Editing a nanobody against the molybdopterin synthase sulfur carrier subunit

The target is the molybdopterin synthase sulfur carrier subunit from Actinomycetes: MSVTLRYFAAAAEAAGRPEERLDLPADTTLASLREQLAGRDLEMARIVPICSFLVNSVSTPADSLTPLTDGDAVDVLPPFAGG

The starting binder is a nanobody, numbered sequentially along its chain: QVQLQESGGGLVQAGGSLRLSCAASGNTDLITYTGWYRQAPGKEREFVAGIYGGAINYADSVKGRFTISRDNAKNTVYLQMNSLKPEDTAVYYCAALLRDDPDDYWGQGTQVTVSS

Computed backbone of the complex, before any changes:
């Protein structure tokens, strides 16, 4: 399935881009996606665990096991209190 | 705090294999991320492989040839490097992040040299 990630503030800096499209296994959940993002490199491993997530503009627990759907938009939001 | 020590580097012919080890000591229960990076002469340090929880990532240039693994009982992360190419020649570093710690932790590096 294909999902769009949108990164904000410090998360965009860590990812090196403001958004990207990923092809993911059909059983991917927000929890498993979050671990994949954190495992990319040191900067992502630092920022992703402290981010909040929206799935299709709906606040979603970072440990959600509900499968993502083709065409989903996932927003990655670091804490607004700075860093 | 943790200390990281790489080992297993050396000289190998193209097509050969090496297994690198990154032994961690100190507050190892706090490690959230461990990764392998490499730096060839005249190039910037680049990501090779990383592990965070159950997730593993590889750089495109090493997928299918390198395997990262973790032995929690020994506090050691391995990089199995197969089908080595001269382009893999570099100093290999392991790096770690700890829960609730802003600092990066790095080993001193181990040299891998692949001859044609």
């Amino acid at each position: 399935m294909s999902v769009t990630l949108r990164y904000f503030a410090a998360a965009a800096e860590a990812a090196g881009r403001p958004e990207e499209r990923l092809d993911l296994p059909a059983d991917t959940t927000l929890a498993s996606l979050r671990e994949q993002l954190a495992g990319r490199d040191l900067e992502m491993a630092r920022i992703v665990p402290i981010c909040s997530f929206l799935v299709n503009s709906v606040s979603t627990p970072a440990d959600s096991l509900t499968p993502l759907t083709d065409g989903d938009a996932v927003d990655v939001l670091p804490p607004f209190a700075g860093g | 705090q943790v200390q990281l020590q790489e080992s297993g580097g050396g000289l190998v012919q193209a097509g050969g294999s090496l297994r690198l080890s990154c032994a961690a000591s100190g507050n190892t229960d706090l490690i959230t991320y461990t990764g392998w990076y490499r730096q060839a002469p005249g190039k910037e340090r680049e990501f090779v492989a990383g592990i965070y929880g159950g997730a593993i990532n590889y750089a495109d240039s090493v997928k299918g040839r390198f395997t990262i693994s973790r032995d929690n009982a020994k506090n050691t992360v391995y990089l199995q490097m197969n089908s080595l190419k001269p382009e893999d020649t570099a100093v290999y570093y392991c790096a770690a992040l700890l829960r609730d710690d802003p600092d990066d932790y790095w080993g001193q590096g181990t040299q891998v040299t692949v001859s044609s």

All structures and effects on binding here are computed by a model, and none is measured.

The starting design serves as the reference. Its Ala55, in the CDR2 loop, rests against the target's Glu35. What is the expected effect of threonine in place of Ala55? It is expected to diminish binding, so the reference stays. The model cannot settle on a placement for this variant, but threonine's branched side chain may be too bulky so near the target's helix.

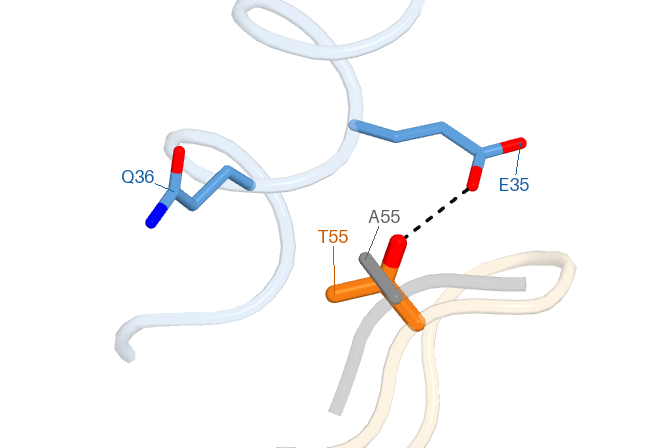
Threonine in place of Ala55 beside the target's Glu35 and Gln36, with the old side chain gray, the new one orange and target residues blue. Here and below, any dashes link polar atoms that lie close in one sampled model; the text counts only contacts that most of the models share.

The next variant has lysine in place of Tyr33, isoleucine in place of Tyr52, tyrosine in place of Ala95 and tryptophan in place of Leu97. Tyr33 touches the target's Gly39, Asp41, Leu42 and Ala45, and Tyr52 its Glu35, Ala38 and Pro49. Ala95 and Leu97 meet its Leu42, with Leu97 also reaching Ala45 and Arg46. Is this a stronger binder, a weaker one or no different? A weaker one, by prediction, and it is dropped. No reliable complex emerges. Losing aromatic rings and crowding the target's Leu42 could both hurt, but no single edit can be blamed.

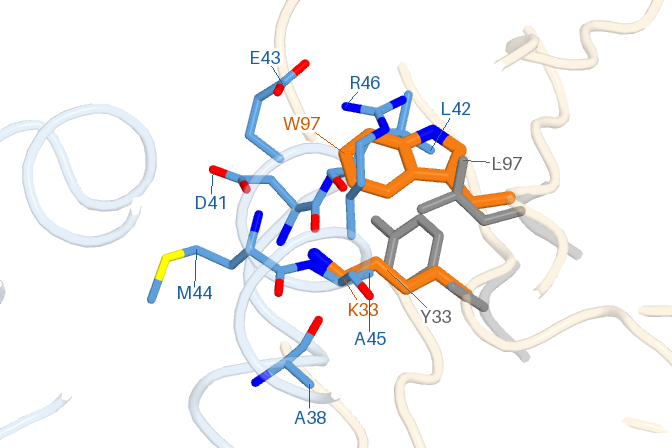
Lysine in place of Tyr33 and tryptophan in place of Leu97, laid onto the earlier pose near the target's Asp41, Leu42, Ala45 and Arg46.

Is binding worse or better with phenylalanine in place of Tyr33, the CDR1 residue lying over the target's Gly39, Asp41, Leu42 and Ala45? Better, the model predicts, and this variant becomes the reference. The ring keeps Asp41, Leu42 and Ala45 but leaves Gly39. The binder's Tyr52 now reaches the target's Gly39 and Ala45, and the backbone of its Pro102 hydrogen bonds to the target's Arg46. Tyrosine's hydroxyl has no evident hydrogen bond to the target, so removing it may spare the cost of burying a polar group.

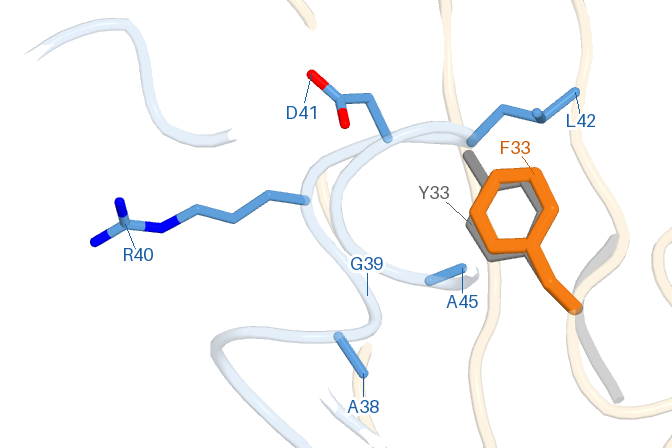
Phenylalanine in place of Tyr33, near the target's Gly39, Asp41, Leu42 and Ala45.

Does glycine in place of Ala55, which removes the methyl group resting on the target's Glu35, affect binding? It seems to: predicted binding improves greatly, and this is the new reference. Gly55 only grazes the target's Glu35, Gln36 and Gly39, but the binder's Ile56 backbone and Asn57 gain hydrogen bonds to Gln36. Phe33 picks up the target's Gly39, while Tyr52 loses Gly39 and Ala45. Glycine's small size and flexible backbone probably let the loop settle closer to the helix.

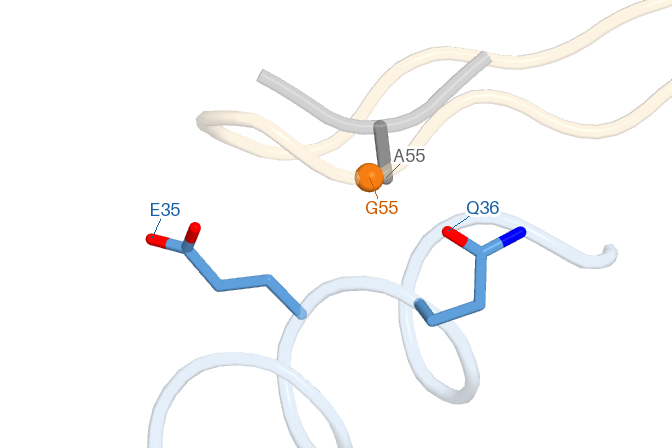
Glycine in place of Ala55, beside the target's Glu35 and Gln36.

How would valine in place of Gly55, which skims the target's Glu35, Gln36 and Gly39, change the interaction? It is predicted to weaken it, so glycine stays. Valine does press against Glu35 and Gln36, and the binder's Tyr52 regains Gly39 and Ala45. However, the backbone hydrogen bonds from the binder's Gly54 to Glu35 and from its Ile56 to Gln36 disappear, as does Phe33's contact with Gly39. The side chain appears to prop the loop away from its partners.

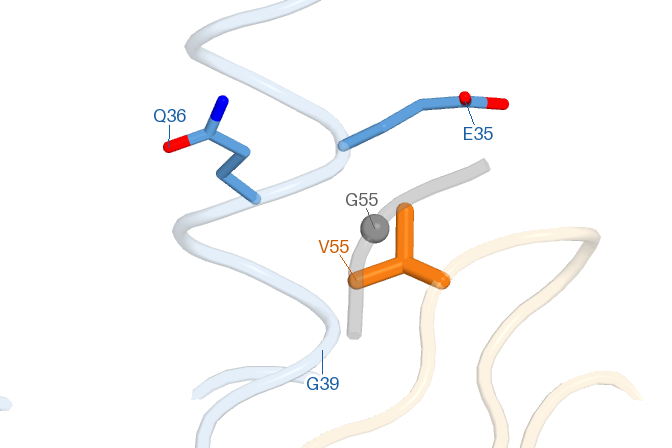
Valine in place of Gly55, near the target's Glu35, Gln36 and Gly39.

The binder's Phe33 covers the target's Gly39, Asp41, Leu42 and Ala45. Would methionine in place of Phe33 be a step backward? Yes, predicted binding worsens sharply, and the reference is kept. The model finds no dependable way to dock this variant. Methionine is hydrophobic too, which suggests that the patch also needs the broad, rigid face of a ring.

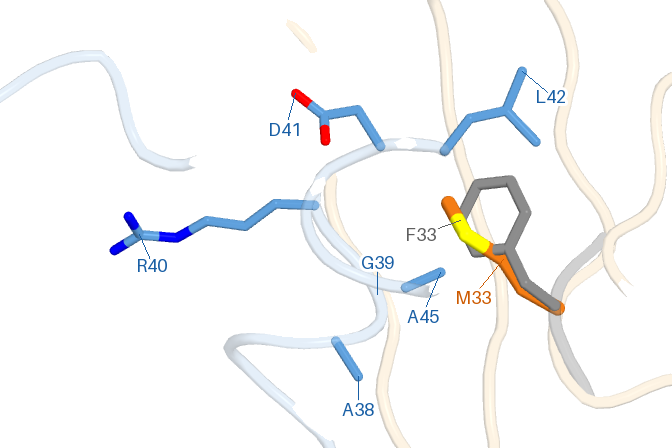
Methionine in place of Phe33, laid onto the earlier pose near the target's Gly39, Asp41, Leu42 and Ala45.

Asn57 in CDR2 hydrogen bonds to the target's Gln36 and to the backbone of Gln36 and Gly39, and lies against Gly39 and Arg40. What should we expect from glutamine in place of Asn57? It is expected to diminish binding greatly and is not kept. The variant's position on the target is uncertain. Glutamine carries the same amide one carbon farther out, perhaps too far to fit against the end of the helix.

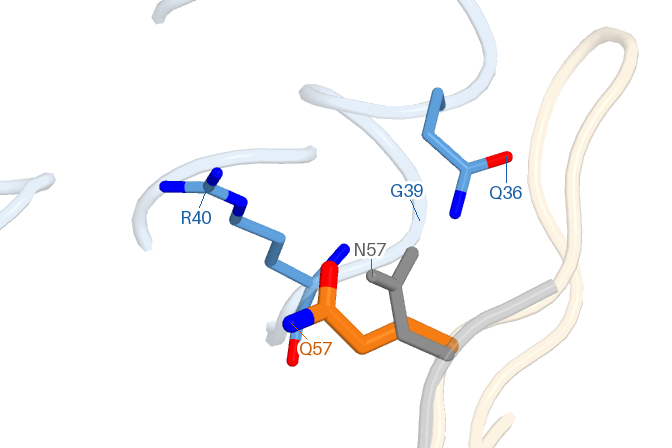
Glutamine in place of Asn57, laid onto the earlier pose near the target's Gln36, Gly39 and Arg40.

The binder's Tyr52 leans on the target's Glu35, Ala38 and Pro49. Does phenylalanine in place of Tyr52 make a stronger binder, a weaker one or no change? Essentially no change is predicted, so tyrosine remains. Phenylalanine holds the same contacts and adds the target's Ala45. The ring seems to do the work here, with little help from the hydroxyl.

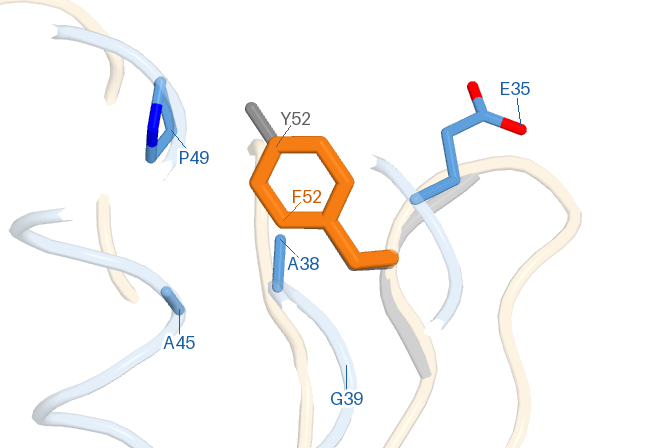
Phenylalanine in place of Tyr52, among the target's Glu35, Ala38, Ala45 and Pro49.

Now take isoleucine in place of Phe33, aspartate in place of Gly50, phenylalanine in place of Tyr52 and tyrosine in place of Gly55. Phe33 covers the patch around the target's Leu42, Tyr52 meets its Glu35, Ala38 and Pro49, and both glycines brush its Gly39, with Gly55 also near Glu35 and Gln36. Is binding worse or better? Far worse in the prediction, and none of these edits is kept. No convincing complex forms in the model. Phe52 is harmless alone, so suspicion falls on the lost ring at 33 and the replaced glycines, though this variant cannot separate them.

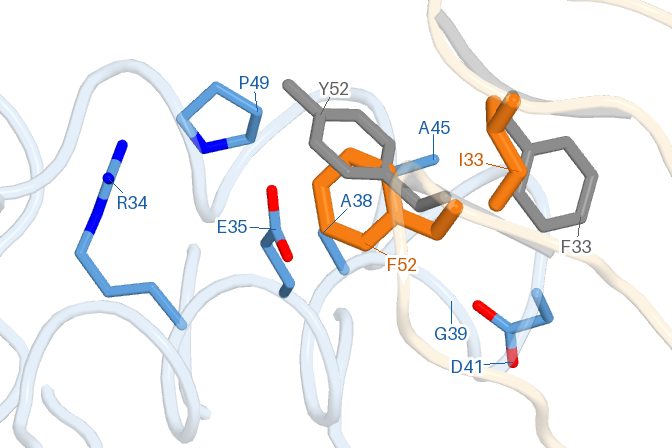
Phenylalanine in place of Tyr52 and isoleucine in place of Phe33, laid onto the earlier pose near the target's Glu35, Ala38, Asp41 and Ala45.

Asp29 in CDR1 makes no lasting contact with the target. Does alanine in place of Asp29 affect binding? It doesn't appear to: the prediction is about the same, and the reference stands. Alanine does not engage the target either, so the position probably lies outside the interface.

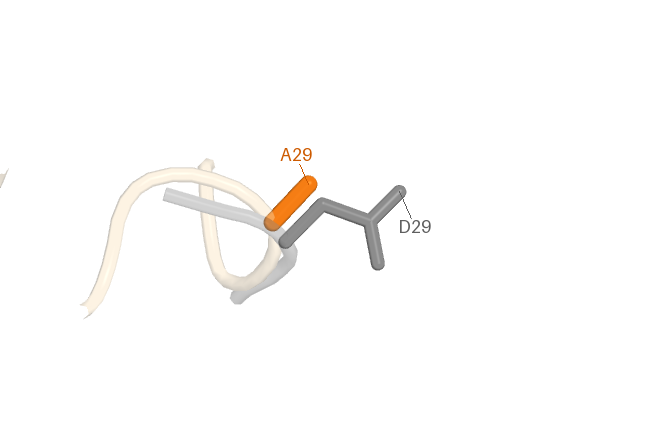
Alanine in place of Asp29, with no target residue close enough to be drawn.

The binder's Gly50 makes only glancing contact with the target's Gly39. How would leucine in place of Gly50 change the interaction? It would weaken it greatly, according to the model, so the edit is dropped. The variant cannot be placed with any certainty. A faint contact need not mean spare room, and leucine may collide with the target or displace neighbouring binder side chains.

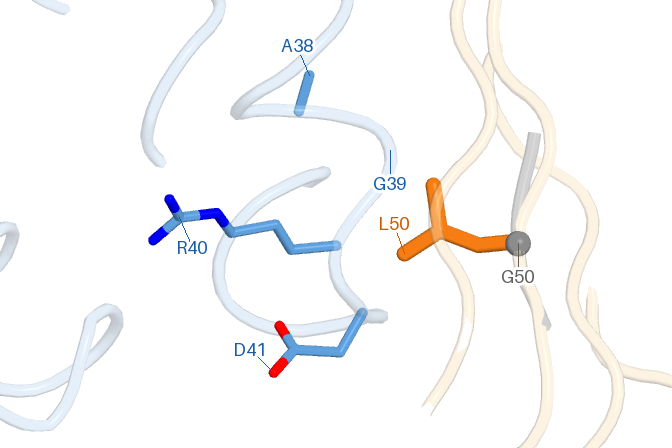
Leucine in place of Gly50, laid onto the earlier pose near the target's Ala38, Gly39, Arg40 and Asp41.

Would tyrosine in place of Gly55, on its own, be a step backward from the glycine that grazes the target's Glu35, Gln36 and Gly39? Yes, a large one in predicted binding, and glycine stays. The ring reaches the target's Ser32, Glu35 and Gln36. The binder's Tyr52 gains Gly39 and Ala45, and its Asn57 bonds to the Arg40 backbone. As with valine, though, Gly54 and Ile56 lose their backbone hydrogen bonds and Phe33 loses Gly39. The added contacts apparently cannot make up for a displaced loop.

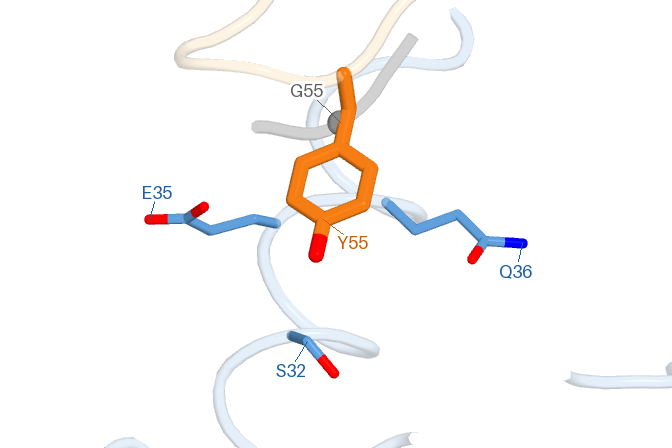
Tyrosine in place of Gly55, beside the target's Ser32, Glu35 and Gln36.

Another variant combines leucine in place of Ile51, serine in place of Gly54, tyrosine in place of Ile56 and glycine in place of Pro102. Ile51 brushes the target's Gly39 and Pro102 its Arg46, while the backbones of Gly54 and Ile56 hydrogen bond to its Glu35 and Gln36 respectively. What is the expected effect? It is expected to enhance binding, and all four edits enter the reference.

Ser54 keeps the backbone bond to Glu35 and adds a side-chain bond to it. Leu51 and Gly102 remain marginal, and Tyr56 only skims the target's Gly39, without the bond to Gln36. The binder's Asn57 trades its bonds to Gln36 and Gly39 for one to the Arg40 backbone, and Tyr52 regains Ala45. A hydroxyl suits the acidic Glu35 and may explain the gain, but no variant isolates it.

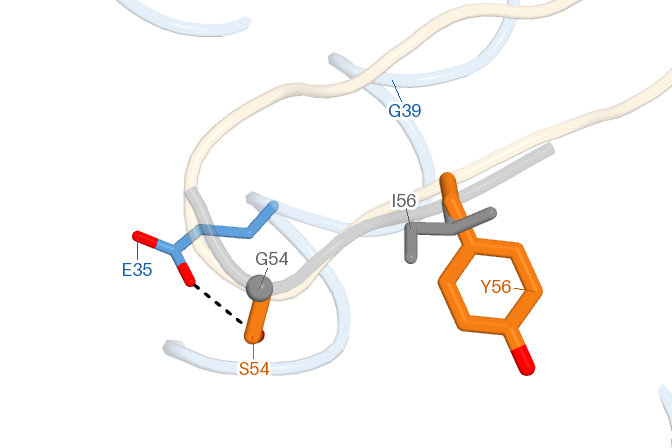
Serine in place of Gly54 and tyrosine in place of Ile56, near the target's Glu35 and Gly39.

Phe33 still sits over the target's Gly39, Asp41, Leu42 and Ala45. Does histidine in place of Phe33 give a stronger binder, a weaker one or no change? A much weaker one is predicted, and phenylalanine stays. The model offers no trustworthy arrangement. Histidine is aromatic but smaller and more polar, probably a poor cover for Leu42 and Ala45.

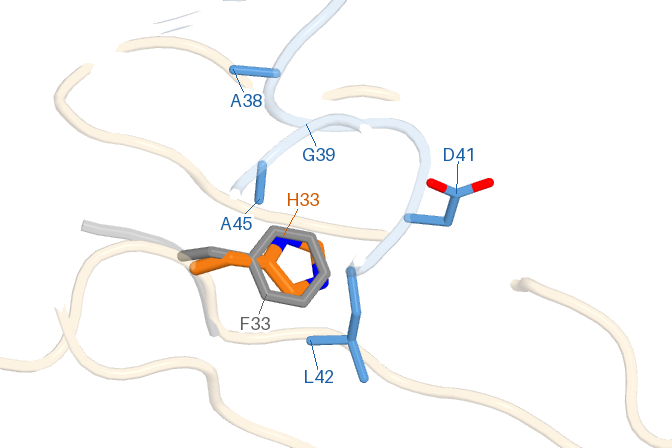
Histidine in place of Phe33, near the target's Gly39, Asp41, Leu42 and Ala45.

Is binding worse or better with tryptophan in place of Phe33, over that same patch? Neither: it is predicted to be about the same, so the reference holds. Tryptophan touches the same target residues, while the binder's Asp104 gains contact with Leu42 and its Tyr52 loses Ala45. The site seems to accept a larger, mostly nonpolar ring without rewarding the extra size.

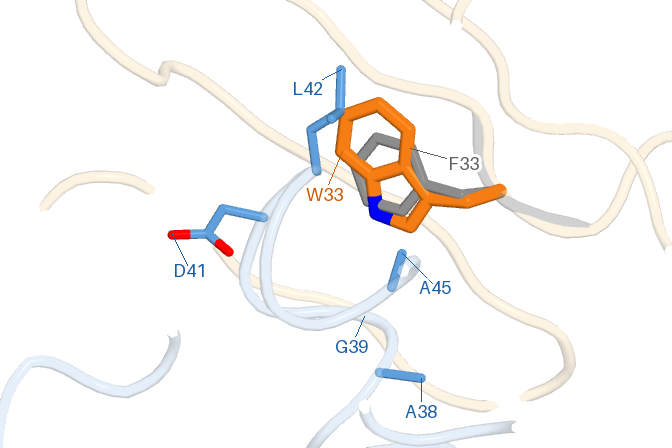
Tryptophan in place of Phe33, near the target's Gly39, Asp41, Leu42 and Ala45.

The binder's Tyr52 now spans the target's Glu35, Ala38, Ala45 and Pro49. Does asparagine in place of Tyr52 affect binding? It seems to: predicted binding weakens greatly, and tyrosine is retained. The model loses any clear docking position. Since phenylalanine is tolerated, the likely cause is that a short polar side chain cannot cover this largely nonpolar surface.

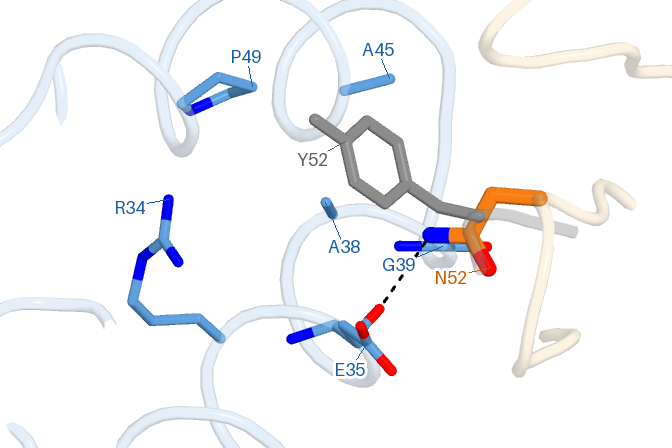
Asparagine in place of Tyr52, near the target's Glu35, Ala38, Ala45 and Pro49.

Consider phenylalanine in place of Tyr52 with three CDR3 edits: isoleucine in place of Leu97, tyrosine in place of Gly102 and asparagine in place of Asp104. Tyr52 covers the surface just described, Leu97 touches the target's Leu42, Ala45 and Arg46, Gly102 brushes Arg46, and Asp104 forms a salt bridge with it. How would these change the interaction? They are predicted to weaken it greatly, and all are dropped. No well-defined complex results. Phe52 is neutral in an earlier reference, which points toward CDR3. Asparagine lacks the charge for the salt bridge, but the altered shapes at 97 and 102 could matter as much.

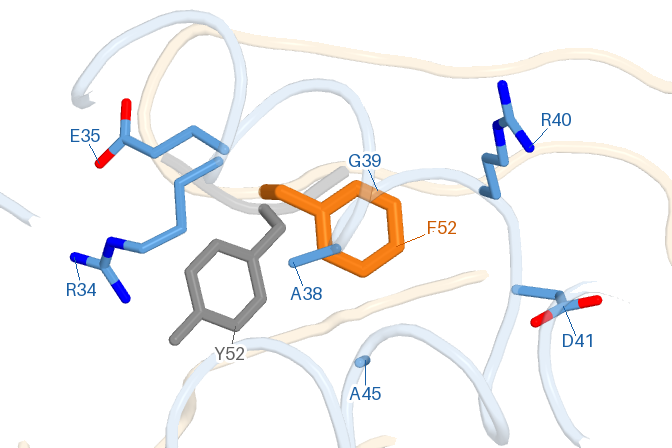
Phenylalanine in place of Tyr52, laid onto the earlier pose near the target's Glu35, Ala38 and Ala45.

The best design overall carries Phe33, Leu51, Ser54, Gly55, Tyr56 and Gly102. It is predicted to bind far better than the starting nanobody, with moderate confidence in the modelled interface.

Its sequence is: QVQLQESGGGLVQAGGSLRLSCAASGNTDLITFTGWYRQAPGKEREFVAGLYGSGYNYADSVKGRFTISRDNAKNTVYLQMNSLKPEDTAVYYCAALLRDDGDDYWGQGTQVTVSS

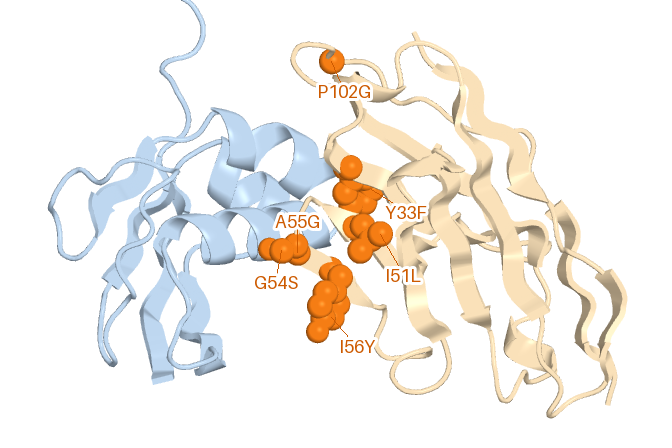
The whole final complex, with the target pale blue, the binder pale orange and the side chains that differ from the start as orange spheres.

Against this target, the predictions favor a binder that covers the helical stretch from Glu35 to Pro49 with large, mostly nonpolar rings: phenylalanine or tryptophan at binder position 33, and tyrosine or phenylalanine at 52. The binder's Leu97 and framework residues Tyr37 and Trp106 surround the target's Leu42, and its Phe47 lies against Arg40 and Asp41. Polar contacts complete the interface, with Ser54 bonding to the target's Glu35, Asn57 to its Arg40 backbone, Tyr37 to its Leu42 backbone and Asp104 to its Arg46. Of all these, only positions 33, 52 and 57 are tested singly.

The predictions also favor glycine at binder positions 50 and 55, where the loop runs close to the helix. They argue against adding bulk at either, lengthening Asn57, or replacing the rings at 33 and 52 with smaller or more polar side chains.